# An antibody Fv against peptide methionine sulfoxide reductase

The target was peptide methionine sulfoxide reductase from Alphaproteobacteria.

Target sequence: MSADDMKAFIAALDRLPTGYGEGSYRGVRWGATLSVSADAKRRWLWGEALDGSFTVSFNLYMLAAGPALRPCEMPAADVIAFVLGYVPDAAA

Starting Fv, numbered sequentially along each chain: VH: QVQLVQSGAEVKKPGASVKVSCKASGYTSPGHSDHWVRQAPGQGLEWMGRIGSISGATKYAPRLQDRVTMTRDTSTSTVYMELSSLRSEDTAVYYCARKEMDEDNPDSIVLYWGQGTTVTVSS VL: DVVMTQSPLSLPVTLGQPASISCKSSQSLLFSDGETYLNWFQQRPGQSPRRLIYKVSNRDSGVPDRFSGSGSGTDFTLKISRVEAEDVGVYYCMQIRYTPWTFGQGTRLEIK

The two are predicted to dock like this:
């Protein structure tokens, strides 16, 4: 992943609400829980398509060497596409 | 650390249904998926499907999708697998398995397994 | 469905000797990210399955380093460098590239 691609990914991830939320990705309803560590050095997400078609999960670490994306035994491309394309519902 | 405890052995007649429970205890990730795998006597493993923790959405093996139903009760941390229209070929040990994100290995997952439930279908 | 074929189905091994188990898939398990989604499981007598290897060659936590996995595309191998008494059981390869997820028929490892 290029530095520009990582920057876009983090910017998209920063727009997601923490905690459980719902939204849309590519015309399908999704649920996702975004968690952030107390020191903000780790973010992690678990997402499920509400029709059961897909799941997404990953860690993002803010390391001294730079941010590191760690998909949970799944393709990085699917994680990136999800975060860039997921549209959360408006906050209540 | 999660422990999965399954309901006890069942003996059924052909045409009946069985519902096996899998109760989780201990700390569990808010996001996880619960899978069911069965093993006929002297045979290999067959994946039956899964249910997602946050949505309750299911995905079933196509060969079983007309007969299997997976549900959850979040208040008791229990998932269920129900198999209908039982046949002798459904005689097997049924396992639940929980897939969680691995907090200690950042690009991995952790699998927890139930002890298995023997279902015997005899005419 | 992707068919996973293991050989041998029965593997008697002398204690302390190496063992090798082959697994072949009916379709490539390589994904567009350059990774291959092939797992190995062990089932000791009377026990639930335990994952040993994920993504071809990565040992799961707590798995001894005498277990190693290799392969690509459609051809995969699990090796045990020195078989110990506790290694008795059935070994399965499993693919998660395609739904439904499918297992090999299993290889029974026994001490002769």
């Amino acid at each position: 992943m290029s530095a520009d691609d990582m920057k876009a990914f983090i910017a998209a991830l920063d727009r997601l609400p923490t905690g459980y939320g719902e939204g849309s990705y590519r015309g399908v309803r999704w649920g996702a829980t975004l968690s952030v560590s107390a020191d903000a050095k780790r973010r992690w997400l678990w997402g499920e398509a509400l029709d059961g078609s897909f799941t997404v999960s990953f860690n993002l670490y803010m390391l001294a060497a730079g941010p590191a994306l760690r998909p949970c035994e799944m393709p990085a491309a699917d994680v990136i596409a999800f975060v860039l394309g997921y549209v959360p519902d408006a906050a209540a | 650390q999660v422990q999965l405890v399954q309901s006890g052995a069942e003996v059924k007649k052909p045409g009946a249904s069985v519902k096996v429970s899998c109760k989780a205890s201990g700390y569990t990730s808010p996001g996880h998926s619960d899978h069911w795998v069965r093993q006929a006597p002297g045979q290999g493993l067959e994946w039956m499907g899964r249910i997602g923790s946050i949505s309750g959405a299911t995905k079933y093996a196509p060969r079983l999708q007309d007969r299997v139903t997976m549900t959850r009760d979040t208040s008791t941390s229990t998932v269920y697998m129900e198999l209908s229209s039982l046949r002798s070929e459904d005689t097997a040990v049924y396992y639940c398995a929980r897939k969680e994100m691995d907090e200690d290995n950042p690009d991995s997952i952790v699998l927890y397994w139930g002890q298995g439930t023997t279902v015997t279908v005899s005419s | 469905d992707v068919v996973m074929t293991q050989s041998p189905l029965s593997l008697p091994v002398t204690l302390g000797q190496p063992a090798s188990i082959s697994c072949k898939s009916s379709q490539s398990l390589l994904f567009s990210d350059g990774e291959t989604y092939l797992n190995w499981f062990q089932q000791r007598p009377g026990q639930s399955p335990r994952r040993l290897i994920y993504k071809v060659s990565n040992r799961d936590s707590g798995v001894p380093d005498r277990f190693s996995g290799s392969g690509s595309g459609t051809d995969f191998t699990l090796k045990i460098s020195r078989v110990e008494a506790e290694d008795v059981g059935v070994y399965y390869c499993m693919q998660i590239r395609y739904t439904p997820w499918t297992f090999g028929q299993g290889t029974r490892l026994e001490i002769k």

All structures were computed, so every binding effect below is a prediction rather than a measurement.

## The heavy-chain loops around target Tyr20, Trp46 and Glu73

Following heavy-chain I54Q+D107S, the Fv was predicted to bind about as tightly as the starting design. In CDR-H2, Ile54 had lain against target Tyr20, Gly31, Ala32, Trp46 and Glu48, with a backbone hydrogen bond to Glu48; Gln54 reached only Tyr20. In CDR-H3, Ser107 kept the backbone bond to target Glu73 but left Arg70. A new salt bridge from heavy-chain Glu103 to target Arg42 may have compensated. The starting design remained the running best.

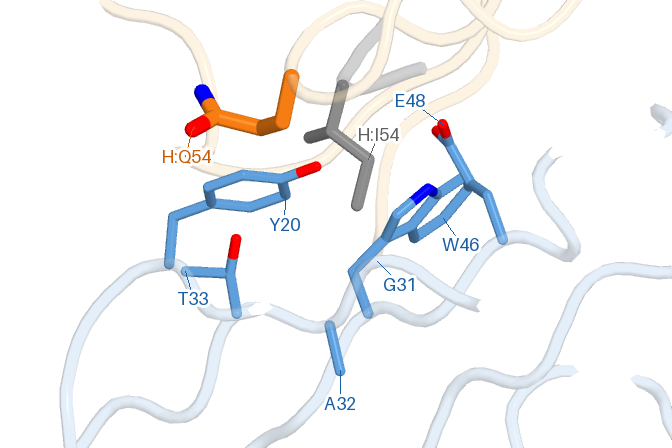
Heavy-chain I54Q, with the old side chain gray, the new one orange, and target residues including Tyr20, Trp46 and Glu48 blue. Throughout, dashed lines are the polar contacts of just the one model drawn; a bond that most other predictions lack is treated as absent in the text.

Predicted affinity for heavy-chain G56K+D107Q declined from the running best. Gly56 had grazed target Glu48 and Lys56 found no lasting partner, while Gln107 preserved the contacts with target Arg70 and Glu73. Glycine permits backbone shapes that lysine disfavors, so CDR-H2 may have been strained, though neither replacement was tested alone. Both were dropped.

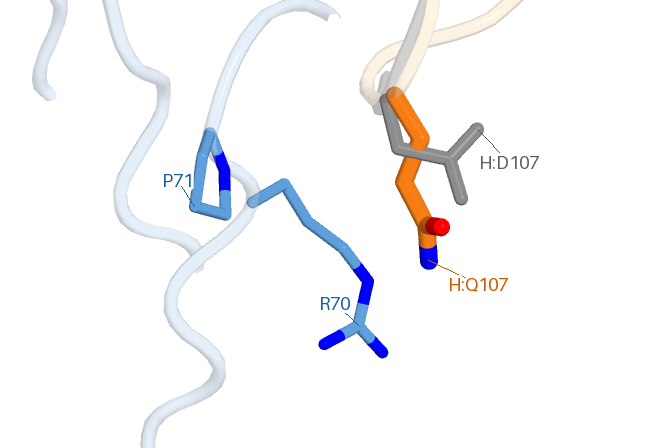
Heavy-chain D107Q beside target Arg70 and Pro71.

The heavy-chain M101H+I109L mutant, set against the running best, was a stronger predicted binder. Met101 had nestled among target Trp44, Trp46, Ser57, Phe58 and Cys72. The more polar His101 stayed against Trp44 and hydrogen-bonded to Ser57 and the Phe58 backbone. Leu109 retained target Cys72 and the backbone bond to Glu73, while trading packing against Glu73 for Trp46, perhaps covering surface that methionine had vacated. Both replacements were carried forward.

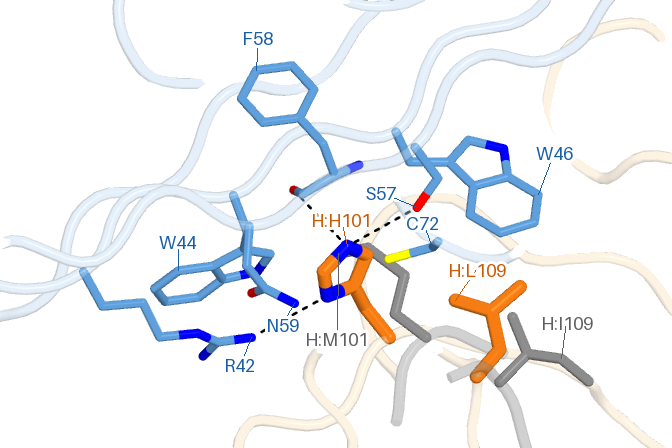
Heavy-chain M101H+I109L among target residues including Trp44, Trp46, Ser57, Phe58 and Cys72.

For binding to the target, heavy-chain I54K+H101F was computed to be beneficial. Phe101 gave up histidine's hydrogen bonds and settled against target Trp44, Trp46, Ser57, Phe58 and Cys72, a largely nonpolar patch that plausibly suited a hydrophobic ring. Lys54 kept only target Tyr20 among isoleucine's partners, and heavy-chain Arg50 regained a hydrogen bond to the target Gly52 backbone. The pair joined Leu109 in the running best.

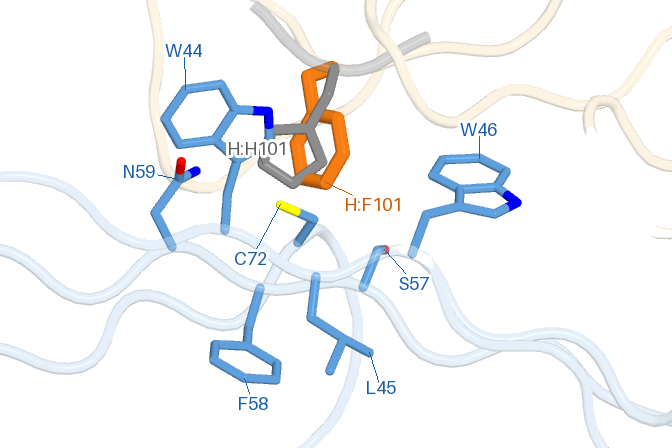
Heavy-chain H101F with the target patch around Trp44, Trp46, Phe58 and Cys72.

With heavy-chain S53R+A57K, the Fv was expected to bind far less tightly. Arg53 lost serine's faint contact with target Glu48, while Lys57 rested on target Leu50 as alanine had. Heavy-chain Phe101 and Leu109 came away from target Phe58 and Trp46, respectively. Two more positive charges in an already basic CDR-H2 may have disturbed the fit, and the mutant was discarded.

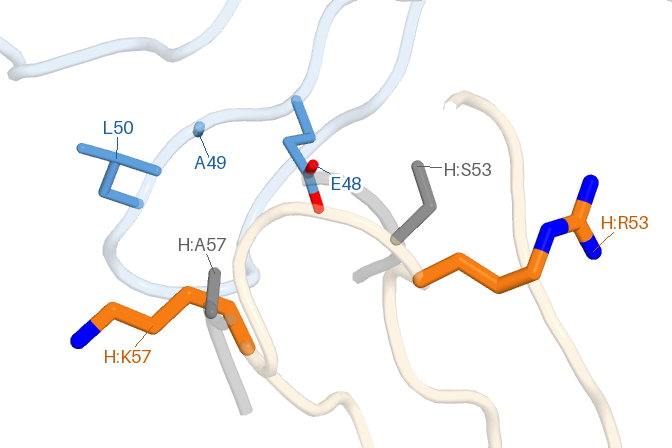
Heavy-chain S53R+A57K near target Glu48, Ala49 and Leu50.

Modelled affinity for heavy-chain A57V+F101M showed no real departure from the running best, which was retained. Val57 took over alanine's contact with target Leu50, and Met101 met the same target residues as phenylalanine. This suggested that a flexible hydrophobic side chain could serve the patch at target Trp44 and Trp46 about as well as a ring.

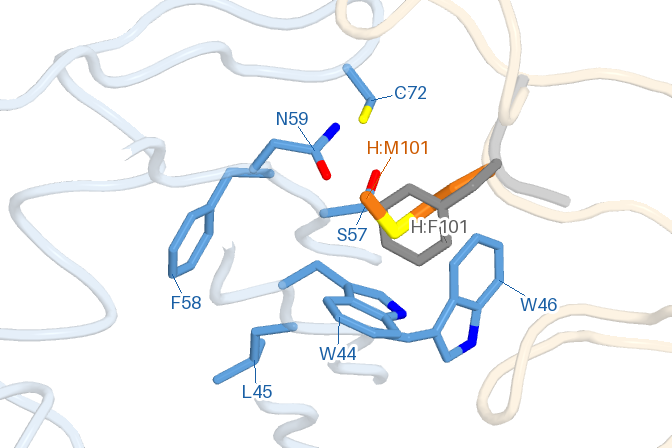
Heavy-chain F101M amid target residues including Trp44, Trp46, Ser57 and Cys72.

The heavy-chain H32T+S53F mutant was a roughly equivalent binder in the predictions. In CDR-H1, Thr32 leaned on target Trp46, which histidine had only brushed. Phe53, despite its bulk, engaged target Glu48 no more than serine had. Losses elsewhere, including heavy-chain Phe101 against target Phe58, may have offset the added packing. Neither replacement was kept.

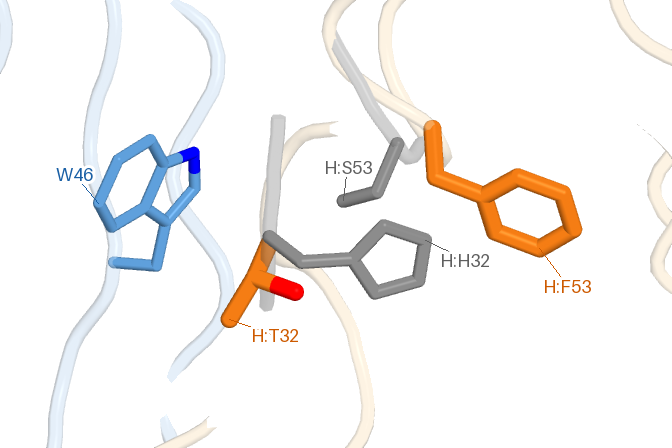
Heavy-chain H32T+S53F with target Trp46.

For predicted binding, heavy-chain E100Q+F101H was detrimental. Gln100 lost glutamate's marginal contact with target Trp46. His101 touched both target Trp44 and Trp46 and hydrogen-bonded to Ser57 and the Leu45 backbone, but lacked phenylalanine's packing against Phe58 and Cys72. Polar bonds seemed a poor exchange for nonpolar coverage here, and the running best stood.

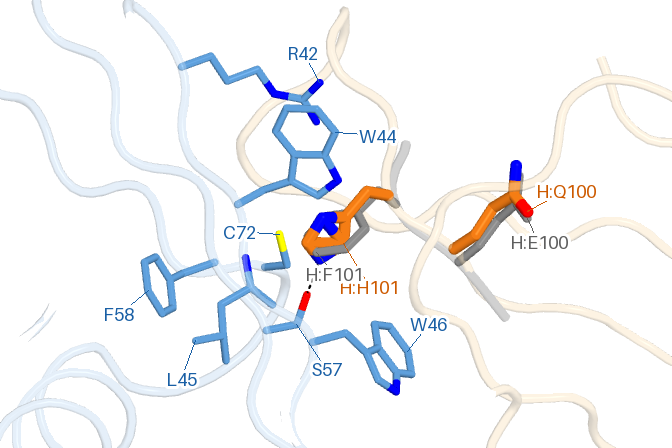
Heavy-chain E100Q+F101H beside target residues including Trp44, Leu45, Trp46 and Ser57.

Following heavy-chain K54L+T58N, the Fv was predicted to bind less tightly. Leu54 spread beyond target Tyr20 to Gly31, Ala32, Trp46, Gly47 and Glu48, adding a backbone bond to Glu48. Asn58 lost threonine's slight contact with target Asp51 and Gly52, and heavy-chain Ala57 left target Leu50. The contacts did not readily explain the decline, and the pair was set aside.

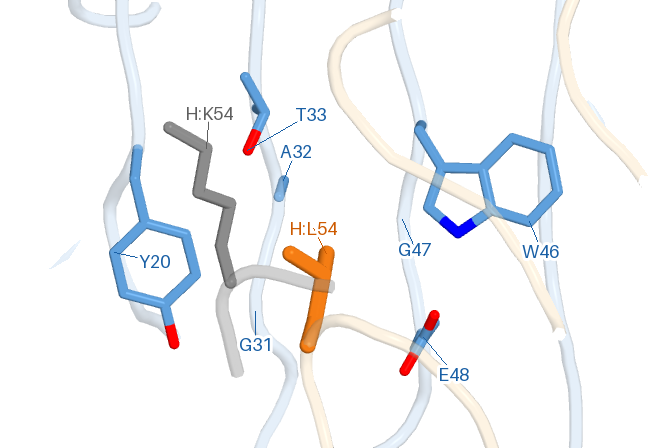
Heavy-chain K54L against the target surface around Tyr20, Gly31, Trp46 and Glu48.

## The light-chain loops and CDR-H3

Computed affinity for light-chain F31H+T99N improved over the running best. Phe31 in CDR-L1 had skimmed target Asp78, whereas His31 made no persistent contact, and neither threonine nor asparagine did at position 99 in CDR-L3. The only contact gained was between heavy-chain Phe101 and target Asn59, so the effect may have been indirect. Both replacements entered the running best.

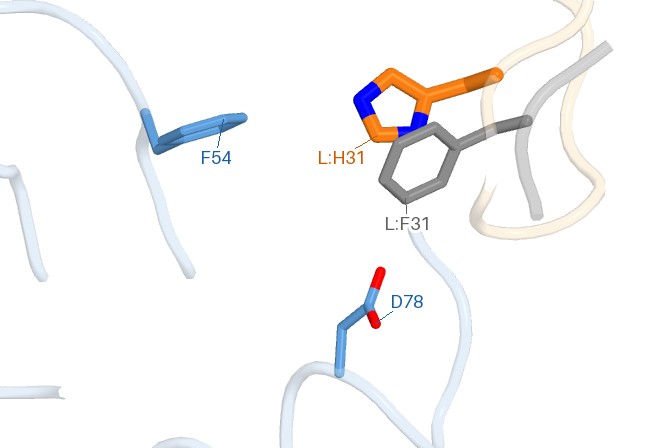
Light-chain F31H with target Phe54 and Asp78.

The heavy-chain F101W+P106D mutant, set against this running best, was a far weaker predicted binder. Trp101 held target Trp44 and Asn59 and reached Arg42, but lost Trp46, Ser57 and Cys72, as though the indole were too large for the site. Asp106 kept proline's contacts and formed a salt bridge with target Arg70, yet the bridges from heavy-chain Asp107 to Arg70 and heavy-chain Glu103 to target Arg42 disappeared. The pair was rejected.

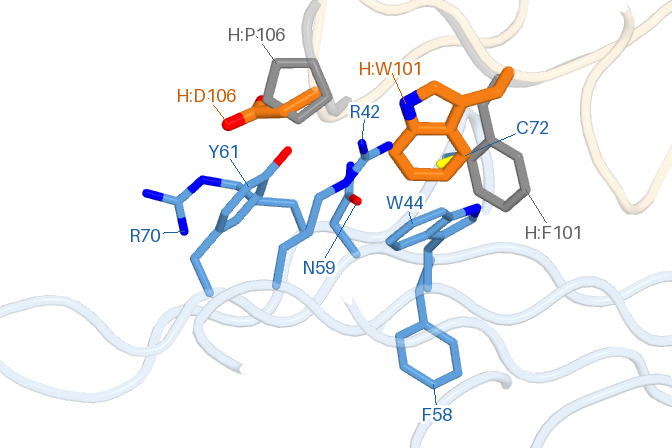
Heavy-chain F101W+P106D among target residues including Arg42, Trp44, Asn59 and Arg70.

For binding to the target, heavy-chain H32F+E100Q was modelled as neutral and was not adopted. Like their predecessors, Phe32 only grazed target Trp46 and Glu48, and Gln100 only Trp46. That Gln100 was tolerated here hinted that His101 had been the costlier half of E100Q+F101H.

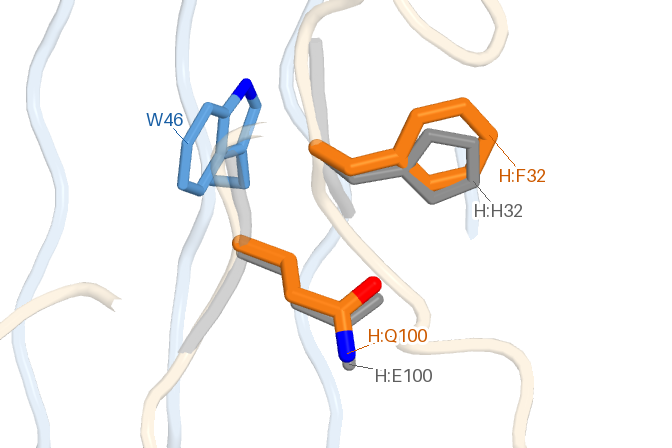
Heavy-chain H32F+E100Q near target Trp46.

After heavy-chain S108Y+L109I, the Fv was expected to bind much less tightly. Ser108 had sat against target Glu73, but the bulky Tyr108 found no stable contact. Ile109 still touched target Cys72 and Glu73 but lost Trp46, and both its backbone bond to Glu73 and that of heavy-chain Asp107 were gone. Isoleucine had supported those bonds in the starting design, so tyrosine may have displaced the loop. The running best was unchanged.

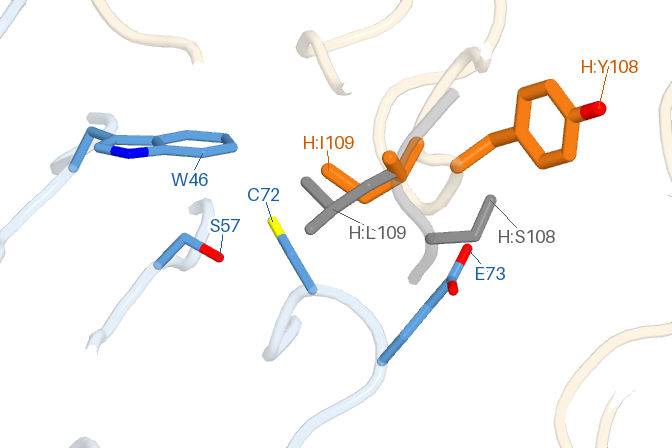
Heavy-chain S108Y+L109I with target Trp46, Ser57, Cys72 and Glu73.

## Around target Glu48, Glu73 and Pro75

Predicted affinity for heavy-chain S55R + light-chain E35Y stayed about level with the running best. Heavy-chain Ser55 had touched target Tyr20 and hydrogen-bonded to Glu48; the longer Arg55 instead met target Leu50 and formed a salt bridge with Glu22. Light-chain Tyr35 added target Met74 to the existing Pro75 contact. One acidic partner had apparently substituted for another, and neither replacement was carried forward.

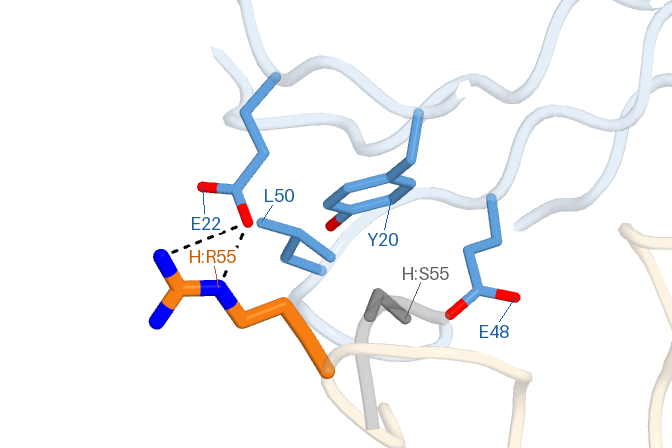
Heavy-chain S55R beside target Tyr20, Glu22, Glu48 and Leu50.

The heavy-chain P106A + light-chain D33N mutant was computed to be a comparable binder. Heavy-chain Ala106 reproduced proline's backbone bond to target Asn59 and its packing against Tyr61 and Arg70, suggesting the ring was dispensable. Light-chain Asn33 stayed on target Pro75 and turned a like-charge approach to Asp78 into a hydrogen bond. That sensible chemistry brought no evident net gain, and the running best stood.

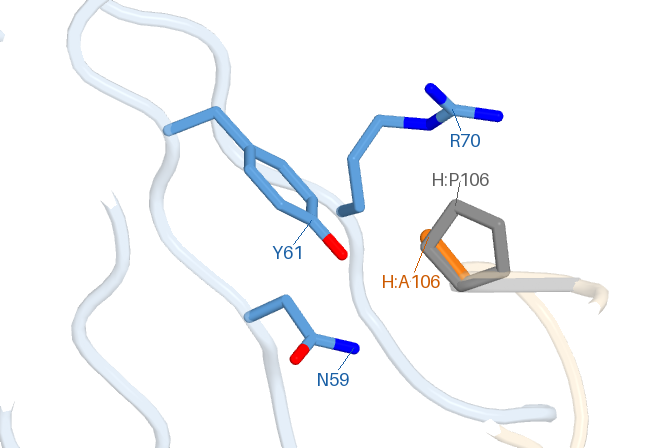
Heavy-chain P106A with target Asn59, Tyr61 and Arg70.

For modelled binding, heavy-chain S53N+S55M was detrimental. Both new residues made backbone bonds to target Glu48, and Met55 lay across target Trp30, Gly31, Glu48 and Leu50. However, the Ser55 side-chain bond to Glu48 and its Tyr20 contact were lost. Covering a carboxylate while removing its hydroxyl partner may have been costly, and the mutant was dropped.

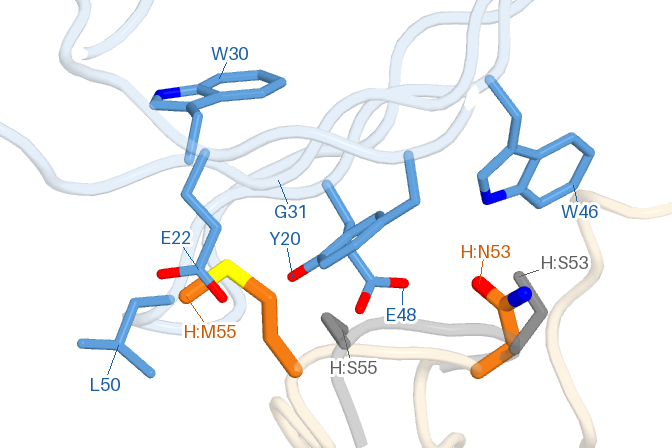
Heavy-chain S53N+S55M among target residues including Tyr20, Trp30, Glu48 and Leu50.

Following heavy-chain K99V + light-chain D33R, the Fv was predicted to bind about as tightly as the running best. Heavy-chain Lys99 had only brushed target Trp46 and Glu73, and valine still brushed Trp46. Light-chain Arg33 removed the like-charge pairing with target Asp78 but gave up Pro75, possibly an even trade. Neither was retained.

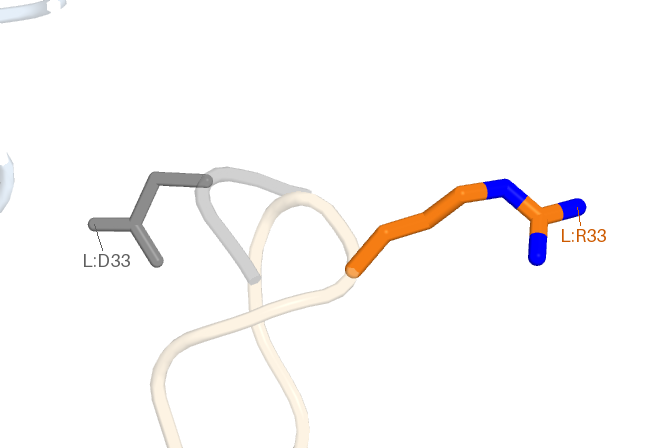
Light-chain D33R, with the old binder laid onto the new pose and no target residue near enough to draw.

Expected affinity for heavy-chain S108Y + light-chain Y54E fell below the running best. Heavy-chain Tyr108 only skimmed target Cys72 and Glu73, losing serine's closer fit against Glu73. In the light-chain framework, Tyr54 had also rested on that glutamate, whereas Glu54 put a negative charge beside it. Both bulk and repulsion were plausible causes, and the pair was discarded.

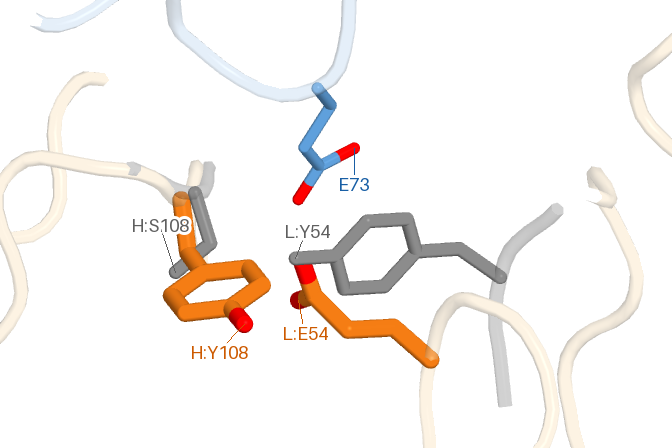
Heavy-chain S108Y + light-chain Y54E around target Glu73.

## The whole interface

The overall best carried heavy-chain I54K+M101F+I109L and light-chain F31H+T99N. It was predicted to bind far better than the starting design, with a confidently modelled interface.

Final Fv: VH: QVQLVQSGAEVKKPGASVKVSCKASGYTSPGHSDHWVRQAPGQGLEWMGRIGSKSGATKYAPRLQDRVTMTRDTSTSTVYMELSSLRSEDTAVYYCARKEFDEDNPDSLVLYWGQGTTVTVSS VL: DVVMTQSPLSLPVTLGQPASISCKSSQSLLHSDGETYLNWFQQRPGQSPRRLIYKVSNRDSGVPDRFSGSGSGTDFTLKISRVEAEDVGVYYCMQIRYNPWTFGQGTRLEIK

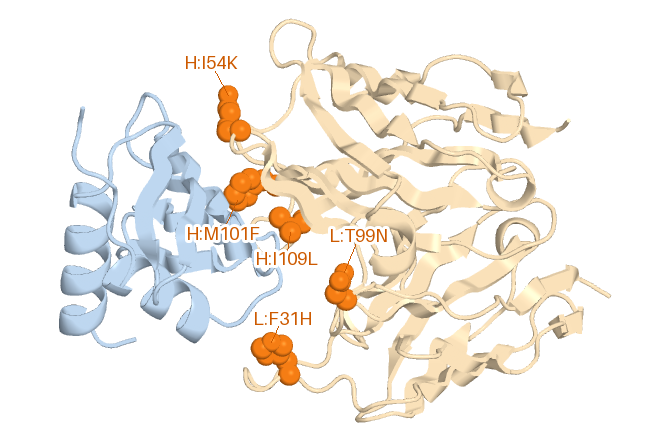
The final complex, with the target pale blue, the binder pale orange, and side chains that differ from the start as orange spheres.

Because replacements came in pairs, preferences at single positions remained inferences. The predictions favored a hydrophobic center in CDR-H3: phenylalanine or methionine at heavy-chain 101 against target Trp44, Trp46 and Cys72, supported by leucine at 109. Around it, they favored compact residues at heavy-chain 106 and 108, backbone hydrogen bonds to target Asn59 and Glu73, and acidic heavy-chain Glu103 and Asp107 facing target Arg42 and Arg70.

In CDR-H2, the favored arrangement put Lys54 on target Tyr20, a polar residue at 55 able to pair with a target glutamate, and alanine or valine at 57 on target Leu50. Light-chain Arg51, Tyr54 and Lys55 supplied positive charge and packing around target Glu73, while light-chain His31 and Asn99 were favored together without a clear structural reason.

The predictions disfavored mutants with tryptophan or a return to histidine at heavy-chain 101, tyrosine at heavy-chain 108, added basic residues at heavy-chain 53, 56 or 57, or an acid at light-chain 54. Broader hydrophobic contact at heavy-chain 54 or 55 also accompanied weaker predicted binding, so nonpolar bulk appeared best placed on the target's Trp44 and Trp46 patch, in a size that fitted it.